Editing a minibinder against a DUF4440 domain-containing protein

The target is a DUF4440 domain-containing protein from the Terrabacteria group.

Target sequence: MTTIDDEVHEFFDRYAAALLARDEAAVARLYAVPALIVFPGTTIPVTDARQTEQFFASAWEQYAGVDTAEPRIALLARGPASVWADVTWTYGGEPRERFCYQLLRAADAWQIVVLTPLEPTG

Starting binder: SDDEDEKEIERKLRQLMMALQWLMQYLETVREKLKKNGDEEDKELIKELKKLLRKLRPQFDELAKKTKSDDMRKIVDNTKKLLKEVLDD

Predicted starting complex, target first:
Amino acid sequence: MTTIDDEVHEFFDRYAAALLARDEAAVARLYAVPALIVFPGTTIPVTDARQTEQFFASAWEQYAGVDTAEPRIALLARGPASVWADVTWTYGGEPRERFCYQLLRAADAWQIVVLTPLEPTG
Amino acid sequence: SDDEDEKEIERKLRQLMMALQWLMQYLETVREKLKKNGDEEDKELIKELKKLLRKLRPQFDELAKKTKSDDMRKIVDNTKKLLKEVLDD
Repeated sequence: MTTIDDEVHEFFDRYAAALLARDEAAVARLYAVPALIVFPGTTIPVTDARQTEQFFASAWEQYAGVDTAEPRIALLARGPASVWADVTWTYGGEPRERFCYQLLRAADAWQIVVLTPLEPTG
Repeated sequence: SDDEDEKEIERKLRQLMMALQWLMQYLETVREKLKKNGDEEDKELIKELKKLLRKLRPQFDELAKKTKSDDMRKIVDNTKKLLKEVLDD
């Protein structure tokens, strides 16, 4: 029996594996089209899967030296087709990034439809 | 404390660089669409996205001056390079 919590952990494990592999196509498949990337003062629509793929392709320099990526997940809200997750990414043992994600389930797959940064708690 | 101020500067800088990088990829996506379809609305969107990037650049430059971290320096240099390429500077 697979719970929503298990499915979300597996989703972020796949995300972590794609980051460590520097596989921007694999990361991009985890994002929906359309999706929203929401920062204070600006919202950026994702309108094409290649937009996400190229974002990560141009970002790999920022991950130089990162050999481990661990998502620490707190589910804020869950339903059968929509989940909100507070995720702290620990890179090389240091919590570096924190995001709130909305995942939507379409057919048999979860995908990110909203990403917004949060302040790391430490 | 000075350590807390530096952490806050780096947090703001990382967030702004991520926003700039997502915006630049959105701009490139619109450029590719324009080349393919020739939509005049995409020309106007490109102008507005460049205007936004130019508006954010001084804030990025000021935060980049304040960080002394070697880790951040590599990321900052990459972001500066991408901005120059996208804005034709």

All structures and changes in binding described here are computational predictions, not experimental observations.

What does E32D, in the binder's first helix, do? Result: predicted affinity is essentially unchanged, and the starting design remains the reference that edits are made on and compared with. The edit shortens an acidic side chain by one carbon, and neither version keeps a consistent contact with the target.

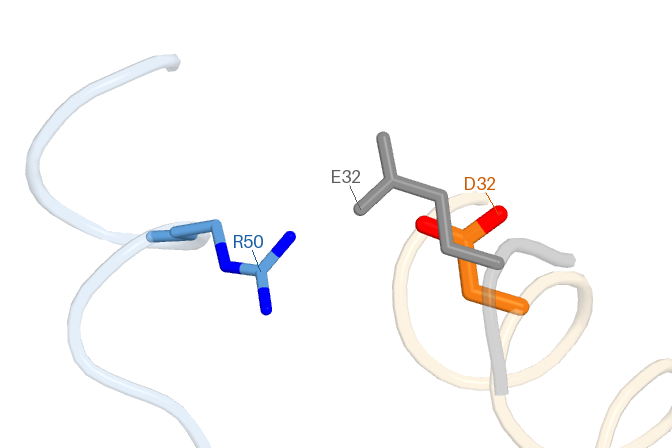
E32D near target Arg50, with the old side chain in gray, the new one in orange and target residues in blue. Each close-up shows one of several predicted models, with close polar atoms joined by dashes; a bond that most other predictions lack is treated as absent in the text.

What happens when R14K in the first helix joins L82K in the third? Result: predicted affinity increases, and this design becomes the reference. Binder Lys14 keeps a positive charge near target Arg96, as the arginine did. Leu82 had no lasting contact, whereas Lys82 hydrogen-bonds to the backbone of target Ser58. That bond may help, but neither edit is tested alone.

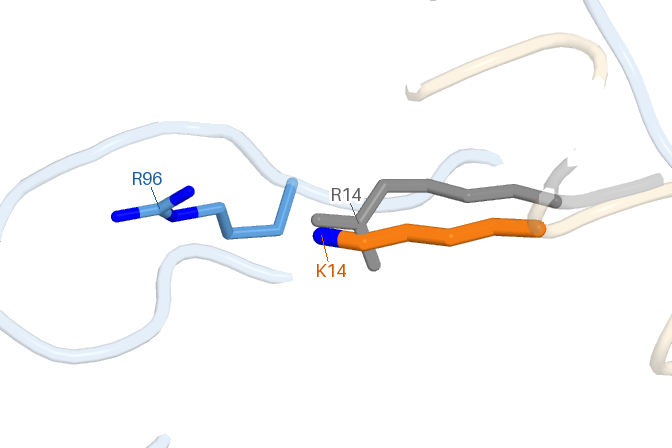
R14K beside target Arg96.

How do A19F and Q21W fare together? Result: the modelled interaction stays about as strong, and both are set aside. Binder Phe19 extends the alanine's contact with target Phe39 to Thr42 and Ile44. Trp21 keeps the glutamine's contact with target Phe55 and adds Ser58, but gives up a hydrogen bond to Gln62. Elsewhere, binder Ile75 gains target Glu61, while Gln15 loses target Pro117, Trp22 loses target Ile44, and the Lys82 bond disappears. Gains and losses may cancel.

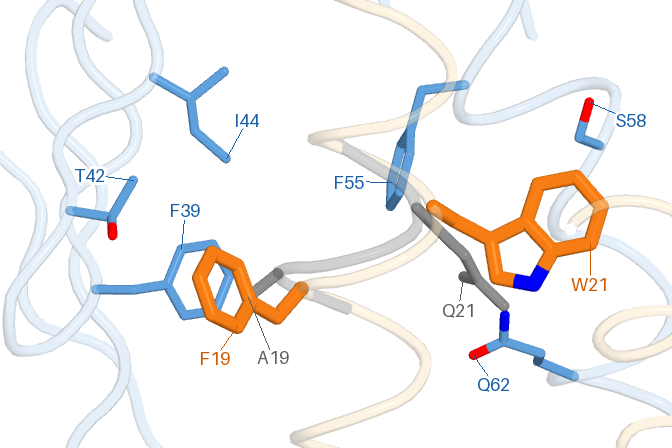
A19F and Q21W with target Phe39, Thr42, Ile44, Phe55, Ser58 and Gln62.

What about reversing a charge with E32R? Result: predicted affinity is higher, and the edit enters the reference. Binder Glu32 only grazed target Arg50 and Gln54, while Arg32 lies against Arg50. Arginines can stack their flat ends despite sharing a charge, but with repulsion also in play, the contacts do not clearly explain the gain.

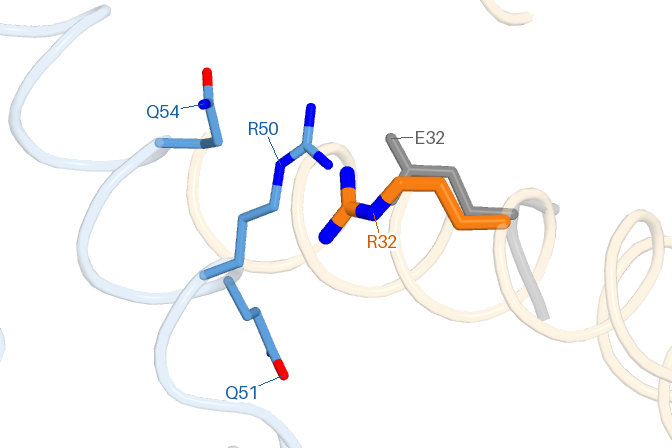
E32R with target Arg50, Gln51 and Gln54.

What does the first-helix edit A19K bring? Result: the modelled interaction gets stronger, so Lys19 is carried forward. Like the alanine, it touches target Phe39. Its long carbon chain may cover the ring better while leaving the charge in water, although the bulky Phe19 brought no gain in its paired step. Binder Lys82 loses its bond to target Ser58, so that bond appears dispensable.

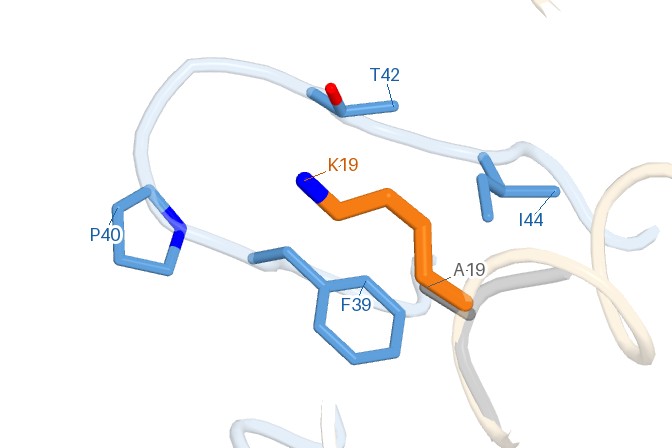
A19K with target Phe39, Pro40, Thr42 and Ile44.

How does R11Y, early in the first helix, compare? Result: there is no real change in predicted affinity, and the reference stands. Binder Arg11 rested against target Glu119. Tyr11 spreads over target Leu118, Glu119 and Pro120 and hydrogen-bonds to the Glu119 backbone, and the binder's Lys82 bond returns. This stretch is the target's tail, where flexibility may make extra contacts worth little.

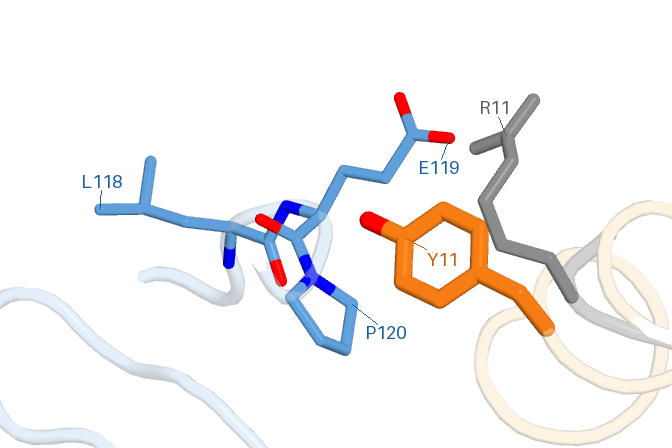
R11Y with target Leu118, Glu119 and Pro120.

And R11K at the same position? Result: predicted affinity holds level, so Arg11 stays. Binder Lys11 retains the positive charge but leaves target Glu119 and only brushes Pro120. The arginine's contact seems to contribute little.

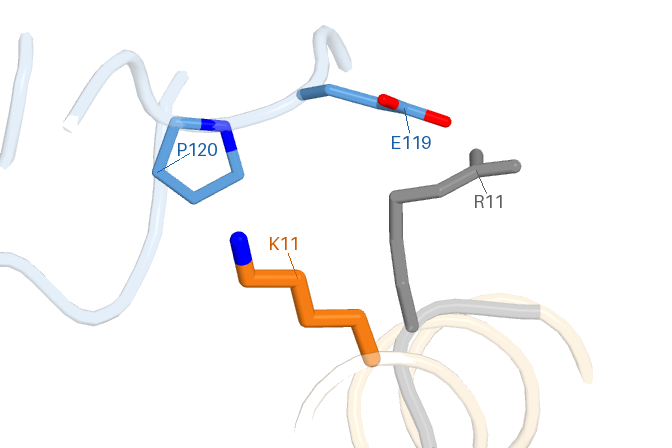
R11K with target Glu119 and Pro120.

What follows from the neighboring edits Q25E and Y26V? Result: predicted affinity is much lower, and neither is kept. Binder Glu25 preserves the glutamine's contacts with target Gln54 and Phe55 and adds Gln51. Tyr26 lay across target Ile44, Pro45 and Gln51, which the short Val26 hardly reaches. Losing the ring is the likelier cause, though the new negative charge could contribute.

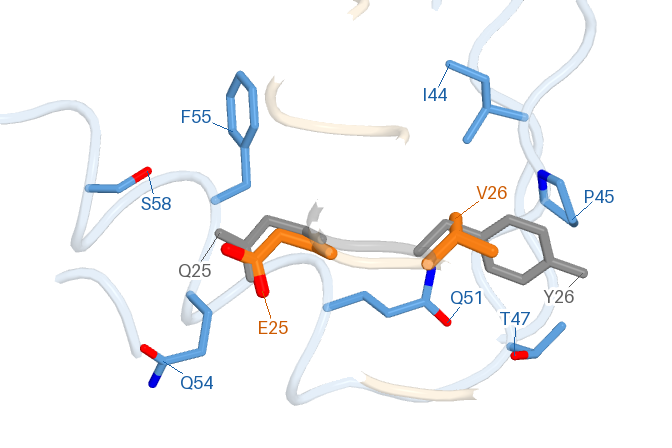
Q25E and Y26V with target Ile44, Pro45, Gln51, Gln54 and Phe55.

What if R11Y is combined with K14F? Result: the modelled interaction gets far weaker, and the pair is dropped. The binder adopts a different pose. Its residue 11 leaves target Glu119 for Asp48, Arg50 and Gln51, hydrogen-bonding to Asp48. Lys14 only skimmed target Pro95, but Phe14 settles against target Ile44, Val46 and Gln51. Since R11Y alone was neutral, suspicion falls on Phe14, whose exposed ring may compete for the surface that binder Trp22 and Tyr26 normally cover.

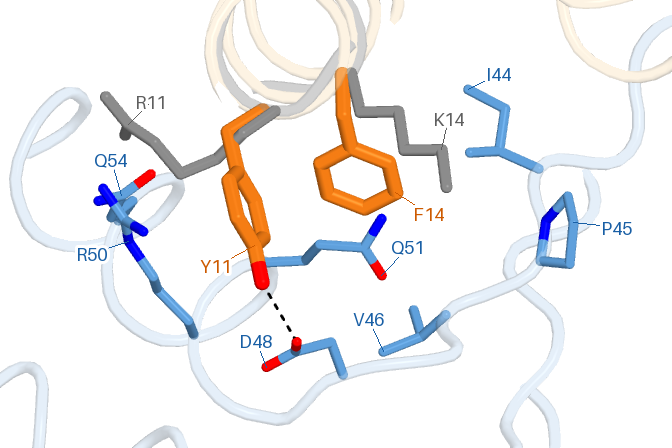
R11Y and K14F, with the old binder laid onto the new pose, near target Ile44, Val46, Asp48, Arg50 and Gln51.

How does R11Y fare alongside T29V? Result: predicted affinity is about the same, leaving the reference in place. Binder Tyr11 again covers target Leu118 to Pro120, now hydrogen-bonding to the backbones of Leu118 and Glu119. Val29 makes firmer contact with target Asp48 and Gln51 than the threonine did, though these polar partners offer a nonpolar side chain little. Binder Gln21 also bonds to target Ser58 and Trp22 reaches target Gln51, without net benefit.

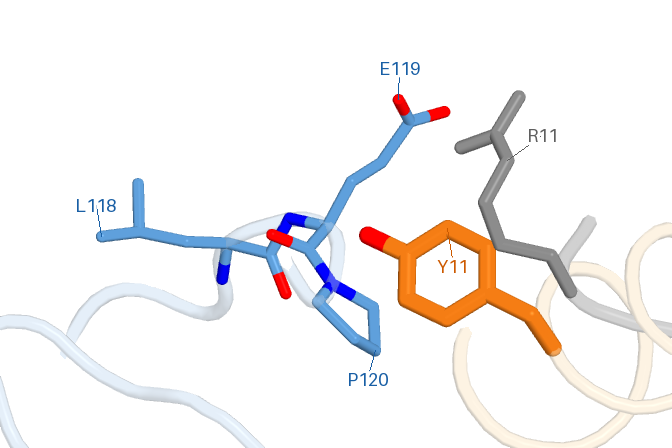
R11Y against target Leu118, Glu119 and Pro120.

What does L52F do in the second helix? Result: the modelled interaction is effectively unchanged, and Leu52 remains. The larger ring turns a glancing touch on target Thr42 into a proper contact, while binder Trp22 loses target Phe39. Any gain at this small polar residue may be offset by that loss.

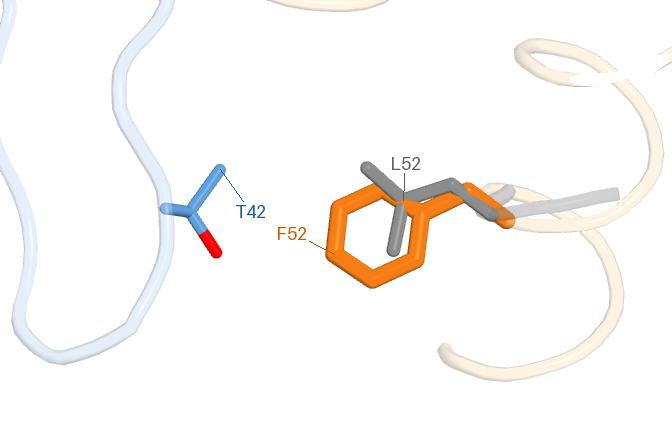
L52F beside target Thr42.

What about the charge reversal R11E? Result: predicted affinity shows little change, and the edit is not adopted. Binder Glu11 touches target Pro120 in place of Glu119, and the Lys82 bond to target Ser58 reappears. With positive, negative and aromatic residues all comparable, position 11 looks permissive.

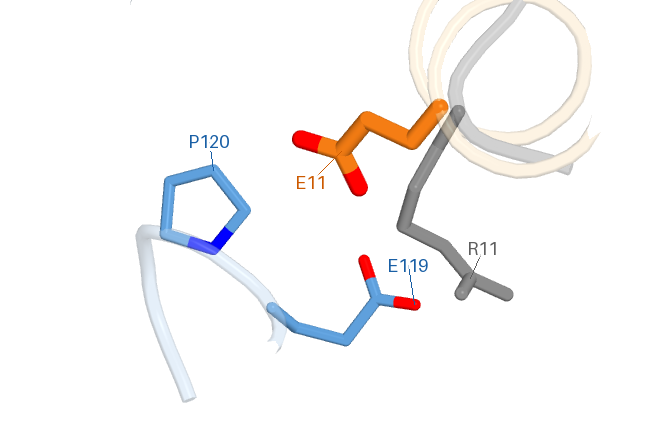
R11E with target Glu119 and Pro120.

How do Q21E and Y26G work as a pair? Result: predicted affinity decreases sharply, so the reference is retained. Binder Glu21 stays against target Phe55 and adds a hydrogen bond to Ser58, while binder Gln25 and Thr29 pick up target Gln51 and Asp48, respectively. Gly26, however, abandons target Ile44 and Pro45 and scarcely meets Gln51. Removing the ring, and perhaps loosening the helix, probably outweighs the additions, though the edits are not separated.

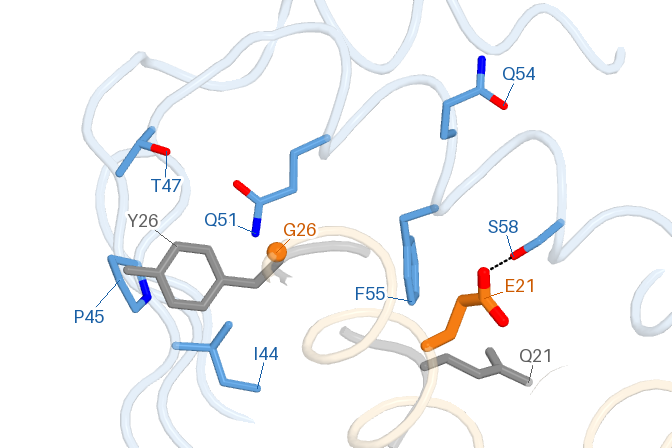
Q21E and Y26G with target Ile44, Pro45, Gln51, Phe55 and Ser58.

What comes of M18Y with Y26F? Result: predicted affinity is lower, and both are discarded. Binder Met18 nestled among target Phe39, Phe55 and Phe99. Tyr18 keeps these and reaches target Leu115 and Pro117, while binder Trp22 loses Phe39. Phe26 retains the tyrosine's partners, target Ile44, Pro45 and Gln51. A rigid ring may suit the aromatic pocket less than flexible methionine does, or the hydroxyl at 26 may matter; this step cannot tell which.

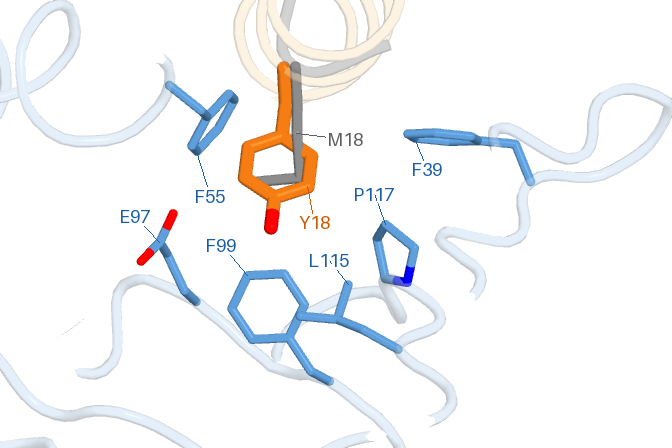
M18Y with target Phe39, Phe55, Phe99, Leu115 and Pro117.

What is the effect of Q21R? Result: predicted affinity stays much as it was, as does the reference. Binder Arg21 leans on target Phe55 just as the glutamine did, and its charge finds no new partner.

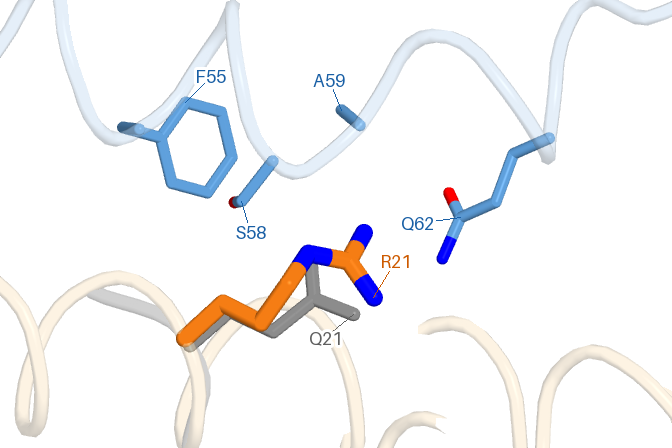
Q21R with target Phe55, Ser58, Ala59 and Gln62.

What happens with L23M and Y26I? Result: the modelled interaction becomes much weaker, and neither edit is carried forward. Binder Met23 keeps the leucine's contact with target Ile44. Ile26 holds target Ile44 and Gln51 but loses Pro45. Aromatic rings often stack well on proline, so hydrophobicity alone may not suffice here, although a cost from Met23 cannot be excluded.

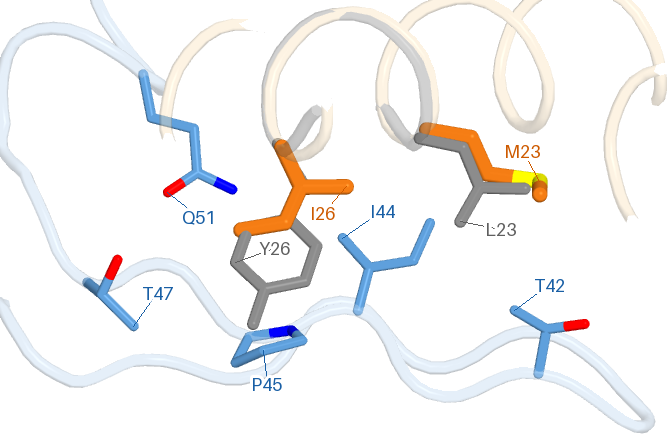
Y26I and L23M with target Thr42, Ile44, Pro45, Thr47 and Gln51.

How does the binder respond to K19I and W22F? Result: predicted affinity is far lower, and the reference keeps both residues. Binder Ile19 still touches target Phe39. Trp22 spanned target Ile37, Phe39, Ile44, Val46, Thr52 and Phe55, but Phe22 retains only Ile37, Ile44 and Phe55. Binder Ile75 gains target Glu61. The smaller ring probably underfills this largely hydrophobic pocket, though giving up the helpful Lys19 may add to the loss.

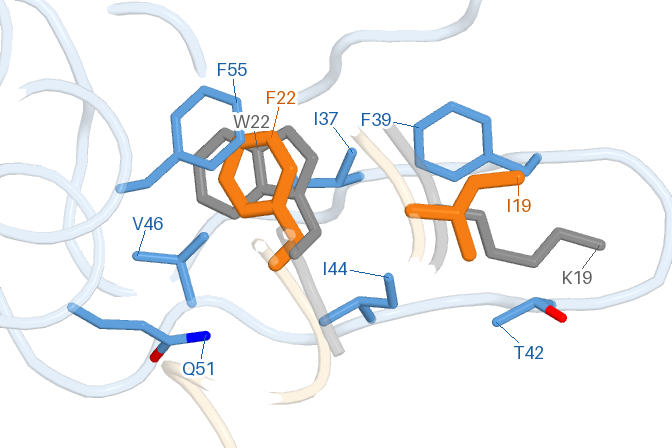
W22F and K19I with target Ile37, Phe39, Ile44, Val46 and Phe55.

What does I75N do in the third helix? Result: the modelled interaction is comparable, and Ile75 stays. Both side chains rest against target Gln62, a polar partner that appears to accept either kind of neighbor.

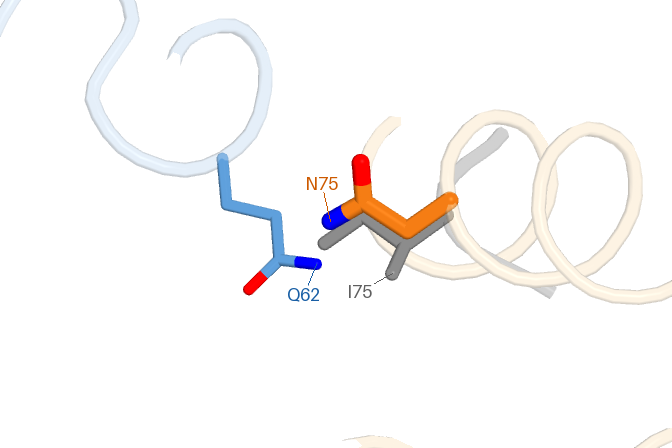
I75N beside target Gln62.

What about Q21G together with E28K? Result: predicted affinity increases, making this the new reference. Binder Gly21 all but gives up the contact with target Phe55, and residue 28 has no persistent contact before or after. Binder Trp22 trades target Phe39 for Tyr31, and binder Ile75 and Asn78 both meet target Glu61. Removing a side chain may let the helices settle differently, or the charge reversal may help indirectly, but neither edit is isolated.

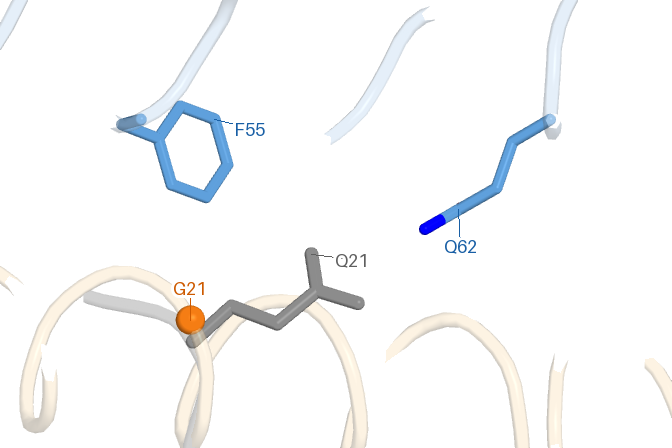
Q21G with target Phe55 and Gln62.

This is the best design overall, carrying R14K, A19K, Q21G, E28K, E32R and L82K. Its predicted affinity is much higher than the starting binder's, and its interface is modelled with confidence.

Final binder: SDDEDEKEIERKLKQLMMKLGWLMQYLKTVRRKLKKNGDEEDKELIKELKKLLRKLRPQFDELAKKTKSDDMRKIVDNTKKKLKEVLDD

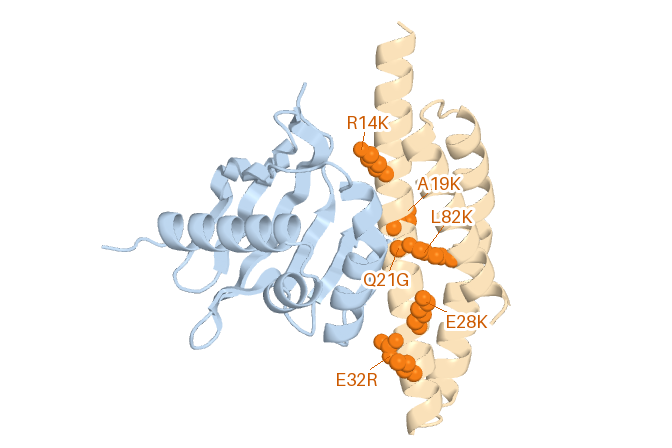
The whole final complex, with the target in pale blue, the binder in pale orange and side chains that differ from the start as orange spheres.

The predictions favor an interface carried by the binder's first helix. They favor tryptophan at 22, filling the pocket around target Ile37, Ile44, Val46 and Phe55, and tyrosine at 26, lying over target Ile44, Pro45 and Gln51. Flexible Met18 fits among the target's phenylalanines, with Leu23 against target Ile44 and Gln25 against target Gln54 and Phe55. The evidence for these positions comes from paired edits.

Around that core, Lys19 and Arg32 each raise predicted affinity on their own. Gly21 with Lys28, and Lys14 with Lys82, are favored as pairs. In the final model the third helix adds hydrogen bonds from Asn78 to target Glu61 and from Lys82 to the target's Ser58 backbone. Binder positions 11, 29, 52 and 75 tolerate the substitutions tried, without predicted gain.

The predictions argue against shrinking Trp22, replacing Tyr26 with a nonaromatic residue, or placing phenylalanine at 14, and more tentatively against combining Tyr18 with Phe26. Keeping the central hydrophobic surface covered appears to matter more than adding contacts at its edges.